The binder covered a surface of the target, a DUF3284 domain-containing protein from Listeriaceae, where several helices met a group of strands and their loops. Nonpolar side chains there were interspersed with asparagines and arginines.

Target sequence: MKITKKLAISQKECFDTIINSVLHDVKQTTGKKPLVQKLEGMKFKRKMANGSEAIMIITKCTPPEVYEFQTKTHVNTHTTRYTIENTSEHTCEVVYDETVEAKTAMARWNNILVGGILGFTRKKRITRTLAGIEAYIIQQHKELAAKIEKIKARPAYQTPRNTL

The binder was a 78-residue minibinder that made most of its contacts through its second helix.

Starting sequence: MVTESDKFEMELFEILKKELPILRAEYKEAVEEKGEDDEESKKLKRQVEILSQIIEKLDLYIREIQFLMFLEEKMKEN

A model of the two together, with the target as the first chain:
């Protein structure tokens, strides 16, 4: 599955929003917030709801352009990649790319079945996720602008008060 | 940002998670009574494997909904 979307936010802003979620998850898992530069190559064990273990691997982290991870189980390798390019100083284009490699014929048939039932809703969800990143950053811009206007409205302390 | 379709998927996930241990117990009973090579035991094993893999896939999809909830929470804090 591949989704391309133009966003009215910069490449860095988009990337940082995704990475902040990743850093939050890593901190919850390990107790420590790593440097972004150390994310590539990190591996985490994950207990799945069916009782099996999966290994999550951050396979690529090239700020601010690419974030990719894999989730490996004994039956599937699931790969997710975000690729982000500036289209202007304040706009970017995001490509979300998702692939699933099944290790068995049963896993392949199950992926087709689930994809047929849930595939339409997932495409809509991923599109909403990208728009959600955009909306979040636009809200942050509005809040910062409001704070700056309040600072500009503050009177100067150097005006004498003993003369009328 | 979280839709009714997202909530339905979360509900389906919870339902299927409850069914898996029941189906596993049925498989164990069949193996104890009839052995691993009995046709009923093989059928139950295959059903357990299918349900287990479906739950695994839904588990990965729930992470996408959790990210949307994370964004919604962050927007409310400001």
């Amino acid at each position: 599955m591949k989704i391309t979307k133009k966003l009215a936010i910069s490449q860095k802003e988009c990337f940082d929003t995704i990475i902040n979620s990743v850093l939050h998850d890593v901190k919850q898992t390990t107790g420590k917030k790593p440097l972004v530069q150390k994310l590539e190559g990190m591996k985490f064990k994950r207990k799945m709801a069916n009782g099996s273990e999966a290994i999550m691997i951050i396979t690529k982290c090239t700020p601010p352009e690419v974030y990719e991870f894999q989730t490996k189980t004994h039956v599937n390798t699931h790969t997710t990649r975000y690729t982000i390019e500036n289209t202007s100083e304040h706009t970017c284009e995001v490509v979300y790319d998702e692939t699933v490699e099944a290790k068995t014929a049963m896993a392949r048939w199950n992926n087709i079945l689930v994809g047929g039932i849930l595939g339409f809703t997932r495409k809509k969800r991923i599109t909403r996720t990208l728009a959600g990143i955009e909306a979040y950053i636009i809200q942050q811009h509005k809040e910062l602008a409001a704070k700056i206007e309040k600072i500009k409205a503050r009177p100067a302390y150097q005006t004498p008060r003993n003369t009328l | 940002m979280v839709t009714e379709s997202d909530k339905f998927e979360m509900e389906l996930f919870e339902i299927l998670k409850k069914e898996l241990p029941i189906l596993r117990a049925e498989y164990k009973e069949a193996v104890e009574e009839k052995g691993e090579d009995d046709e009923e035991s093989k059928k139950l094993k295959r059903q357990v494997e299918i349900l287990s893999q479906i739950i695994e896939k839904l588990d990965l999809y729930i992470r996408e909904i959790q990210f949307l909830m994370f964004l919604e929470e962050k927007m409310k804090e400001n």

All structures here were computed, and the effect of each mutation was inferred from the predicted interface rather than measured. Each mutant was made from the template, meaning the best design up to that point. Mutations always refer to the binder.

Phe13Tyr added a hydroxyl to a first-helix ring that lay against target Ala49. Per the model, it probably did not alter affinity, and the starting design remained the template. The tyrosine still rested on Ala49, so either ring apparently served.

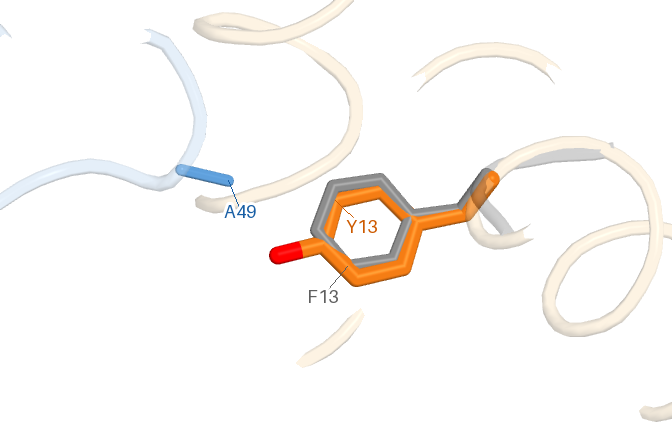
Phe13Tyr beside target Ala49, with the old side chain gray, the new one orange and the target blue. Throughout, dashed lines are the polar contacts of just the one model drawn; the text goes by what most predictions agree on, which may be fewer bonds.

Ile55Arg put a charge on the second helix, where isoleucine had touched the target loop residues Ala49 and Asn50. Predicted affinity weakened, and the mutation was dropped. Arginine reached both residues, but binder Leu20 lost its packing against Asn50, and binder Arg24 and Ser52 lost hydrogen bonds to it. The longer side chain may have unsettled the loop's seat against the two helices.

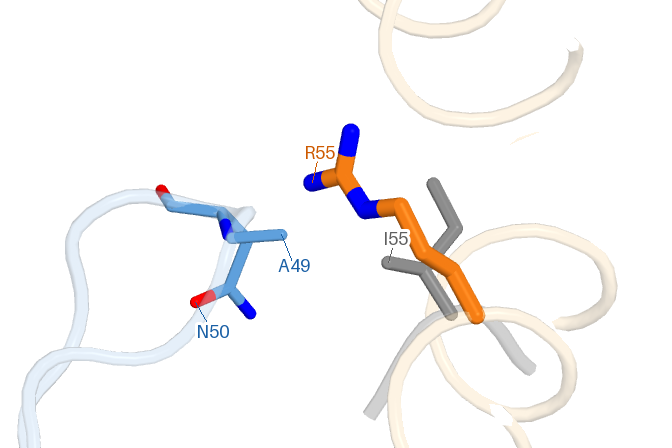
Ile55Arg with target Ala49 and Asn50.

Phe67His changed a ring that sat among target Ser21, Thr129 and Ile133. The model suggested that this left affinity far lower than before, so phenylalanine stayed. Histidine hydrogen-bonded to target Ser21 and Asp25 but let go of Thr129 and Ile133, and contacts near the binder's N-terminus were lost too. The polar bonds were probably poor compensation for nonpolar packing.

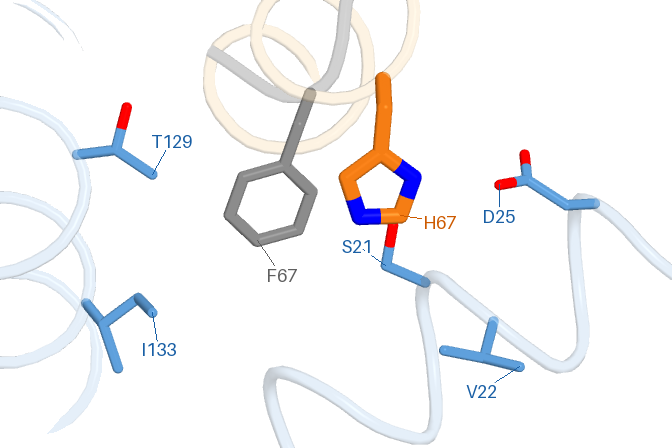
Phe67His among target Ser21, Asp25, Thr129 and Ile133.

Gln53Met replaced a second-helix glutamine that touched target Val75 and Ala107 and hydrogen-bonded to Asn110. According to the model, it probably boosted affinity, and this mutant became the template. Methionine lay along Met106, Ala107 and Asn110 of a target helix. A flexible, nonpolar side chain presumably suited that patch well enough to outweigh the missing hydrogen bond.

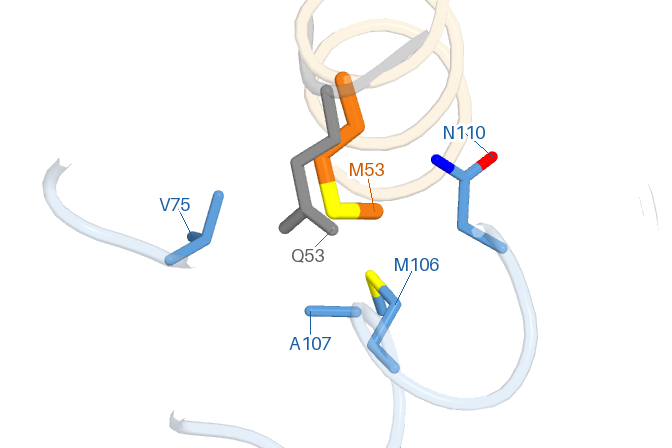
Gln53Met with target Val75, Met106, Ala107 and Asn110.

Tyr61Asp, made on the Met53 template, removed a ring that spanned target Val114, Leu118 and Arg122. It weakened the computed affinity and was not kept. Aspartate formed a salt bridge with Arg122 but reached neither Val114 nor Leu118, suggesting that covering this hydrophobic patch was worth more than pairing with the charge beside it.

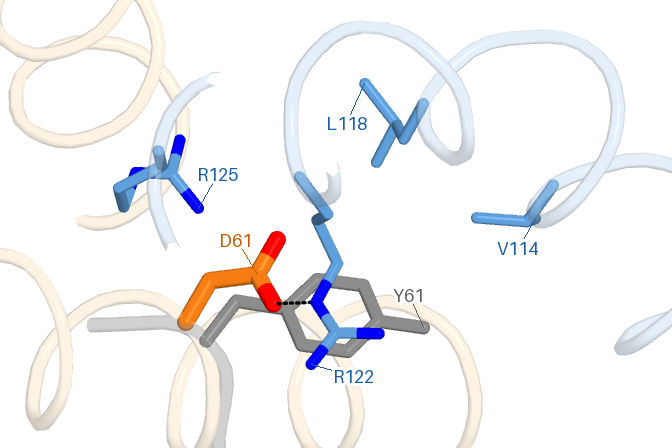
Tyr61Asp near target Val114, Leu118 and Arg122.

Glu64Trp replaced a glutamate that formed salt bridges with target Arg122 and Arg125 and touched Ile126, while lying close to the like charge of Glu98. Modelled affinity ended up far lower, and the template stood. Tryptophan found packing against target Tyr82, Tyr96, Arg125, Ile126 and Thr129, but the bridges were gone, and binder Leu68 and Met75 lost contacts farther along the helix. Both lost charge and added bulk could have contributed.

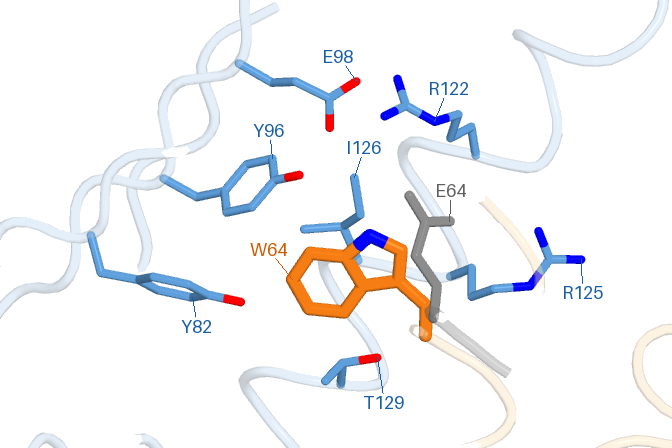
Glu64Trp amid target Tyr82, Tyr96, Glu98, Arg122, Arg125 and Ile126.

Thr3Tyr enlarged a residue in the binder's N-terminal loop that leaned on target Arg128. Per the model, it probably lowered affinity a great deal, so threonine was retained. Tyrosine still touched Arg128, but binder Met1 lost its backbone hydrogen bond to that arginine and its contact with target Gly132. The ring may have displaced the terminus, though that hardly explains so large a drop with certainty.

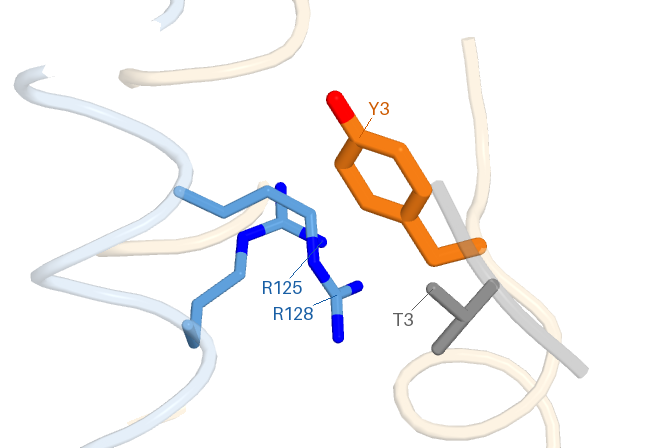
Thr3Tyr with target Arg125 and Arg128.

Asp59Met changed an aspartate that made a salt bridge and a backbone hydrogen bond with target Arg46, bonded to the backbone of Ala49, and nestled against Met48 and Ala49. Predicted affinity weakened sharply, and the mutant was set aside. Methionine preserved the packing but none of those polar bonds, which had likely fastened the helix to this strand and loop.

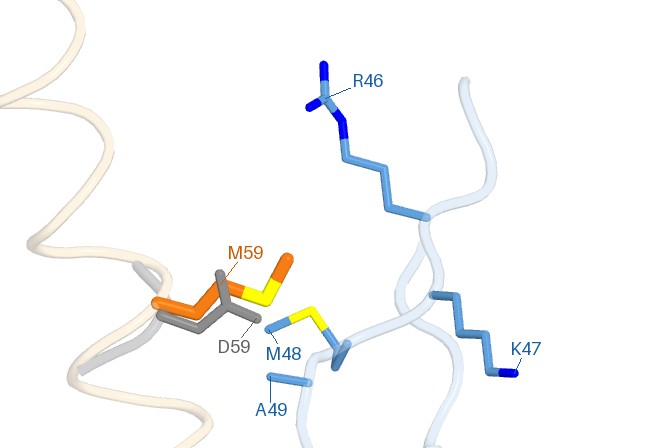
Asp59Met alongside target Arg46, Met48 and Ala49.

Ile55Trp placed a large ring where isoleucine met target Ala49 and Asn50. The model put affinity far below the template's, and isoleucine stayed. Tryptophan contacted target Met48 and Ala49, while binder Phe13, Lys17 and Leu20 all lost their hold on the loop. As with arginine, extra bulk here seemed to pry the first helix away from the target.

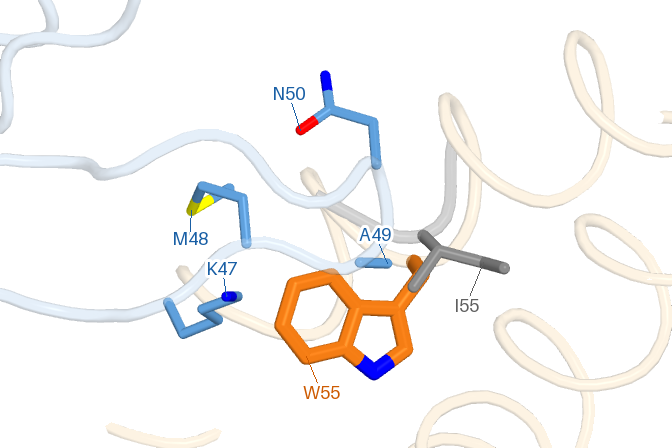
Ile55Trp with target Met48, Ala49 and Asn50.

Glu77Asn neutralized a residue at the end of the second helix that had no consistent contact with the target. By the model's estimate it probably made no difference to affinity, and it was not carried forward. Asparagine found no lasting partner either, as might be expected outside the interface.

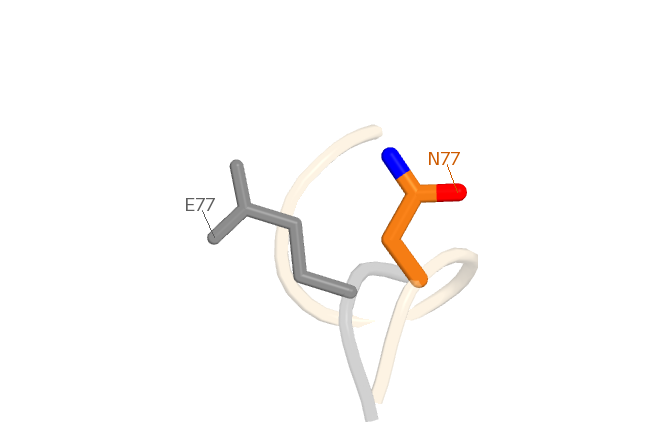
Glu77Asn, with no target residue near enough to be drawn.

Tyr61Lys put a positive charge in place of the ring lying on target Val114, Leu118 and Arg122. This greatly weakened predicted affinity, so tyrosine remained. The model could not place this mutant on the target with confidence, leaving no contacts to interpret. Both substitutions at this position removed the ring, and repulsion from Arg122 might explain why lysine fared especially badly.

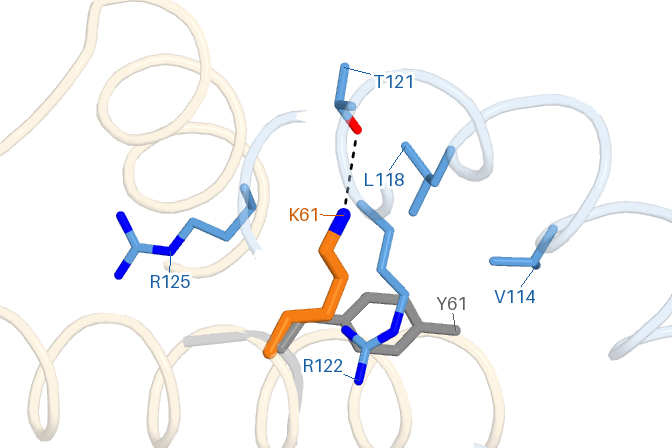
Tyr61Lys with target Val114, Leu118, Arg122 and Arg125.

Met53Phe exchanged the methionine on target Met106, Ala107 and Asn110 for an aromatic ring. The model suggested that affinity stayed about where it was, and the template kept methionine. Phenylalanine retained Asn110 but otherwise shifted to target Val75, Asn111 and Val114, apparently trading one packing arrangement for another of similar worth.

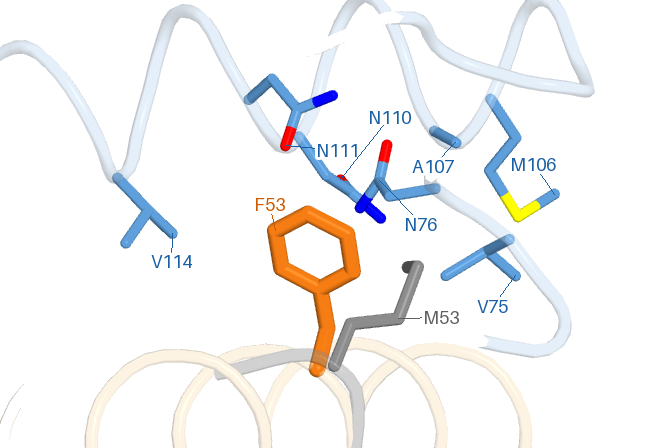
Met53Phe among target Val75, Met106, Ala107, Asn110, Asn111 and Val114.

Arg63Glu reversed the charge of an arginine that lay against the equally positive target Arg46. Per the model, affinity was probably unaltered, and the template did not change. Glutamate did form a salt bridge with Arg46. The contacts do not explain why this brought no gain, although competition from water often makes such bridges worth little.

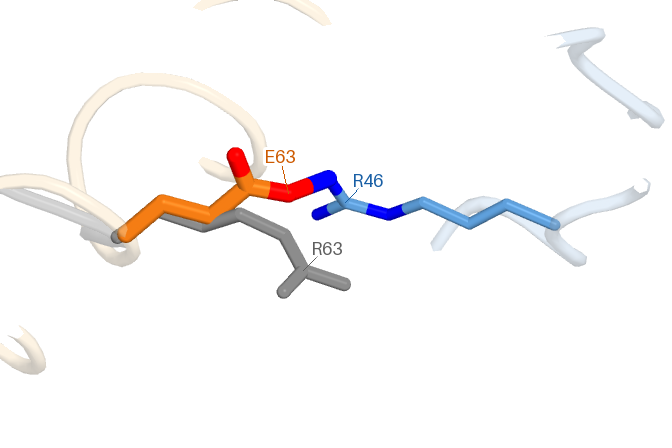
Arg63Glu beside target Arg46.

Asp59Val put a small, branched side chain in place of the aspartate that bonded to target Arg46 and Ala49 and touched Met48. Computed affinity weakened severely, and aspartate was kept. Valine held only the Met48 contact. Since both a long and a short nonpolar residue fared badly, the missing polar bonds were the likeliest common cause.

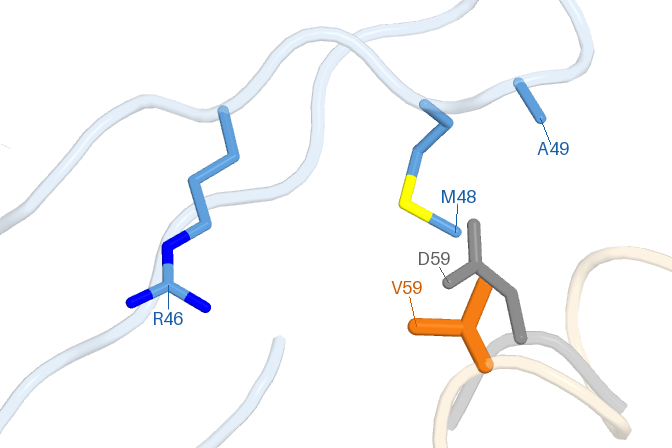
Asp59Val with target Arg46, Met48 and Ala49.

Ile50Trp enlarged a second-helix residue that only grazed target Asn110. The model suggested that it left affinity higher than before, and this mutant became the template. Tryptophan spread across target Met106, Trp109, Asn110 and Leu113, with a backbone hydrogen bond to Asn110. The binder's own Arg46 also reached target Met106, and binder Glu56 gained hydrogen bonds to target Asn76 and His78. The indole probably buried a hydrophobic helical face that isoleucine had been too short to cover.

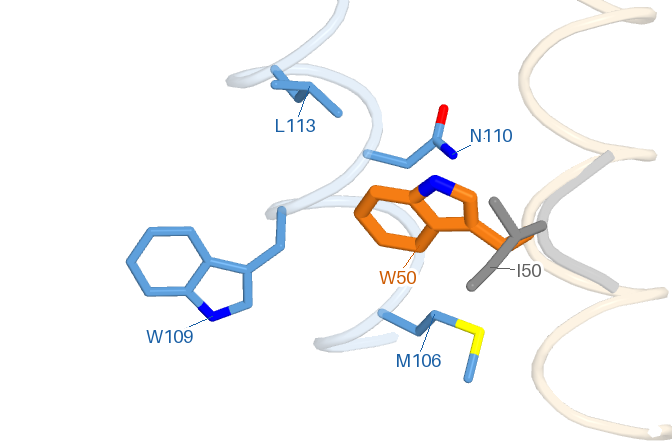
Ile50Trp with target Met106, Trp109, Asn110 and Leu113.

The best design overall carried Gln53Met and Ile50Trp. Its interface was modelled with confidence, and its predicted binding was far better than that of the starting design.

Final sequence: MVTESDKFEMELFEILKKELPILRAEYKEAVEEKGEDDEESKKLKRQVEWLSMIIEKLDLYIREIQFLMFLEEKMKEN

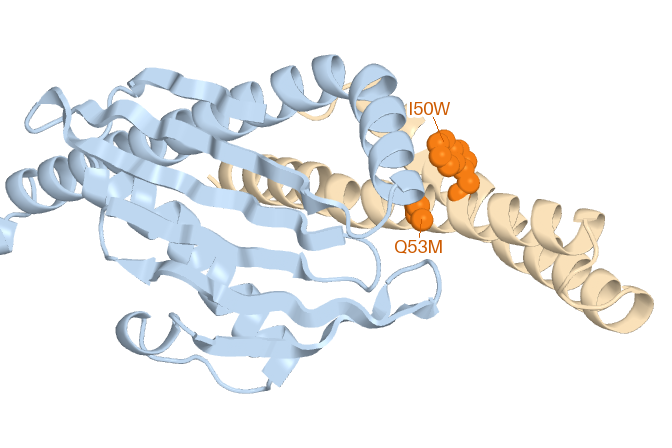
The final complex, with the target pale blue, the binder pale orange and the side chains from Ile50Trp and Gln53Met as orange spheres.

Taken together, the predictions favored a binder that laid nonpolar side chains on the target helix from Met106 to Leu113, with tryptophan at binder position 50 and methionine or phenylalanine at 53. They also favored keeping the rings of Tyr61, against target Leu118 and Arg122, and Phe67, against target Thr129 and Ile133. Among these sat the binder's acidic anchors, Asp59 for target Arg46 and the Ala49 backbone, and Glu64 for target Arg122 and Arg125. Compact residues were preferred at binder positions 3 and 55, while 13, 63 and 77 tolerated the substitutions tried. The changes to avoid, on these predictions, were making the anchors nonpolar, trading the rings at 61 and 67 for polar or charged groups, and crowding the target loop at Ala49 and Asn50.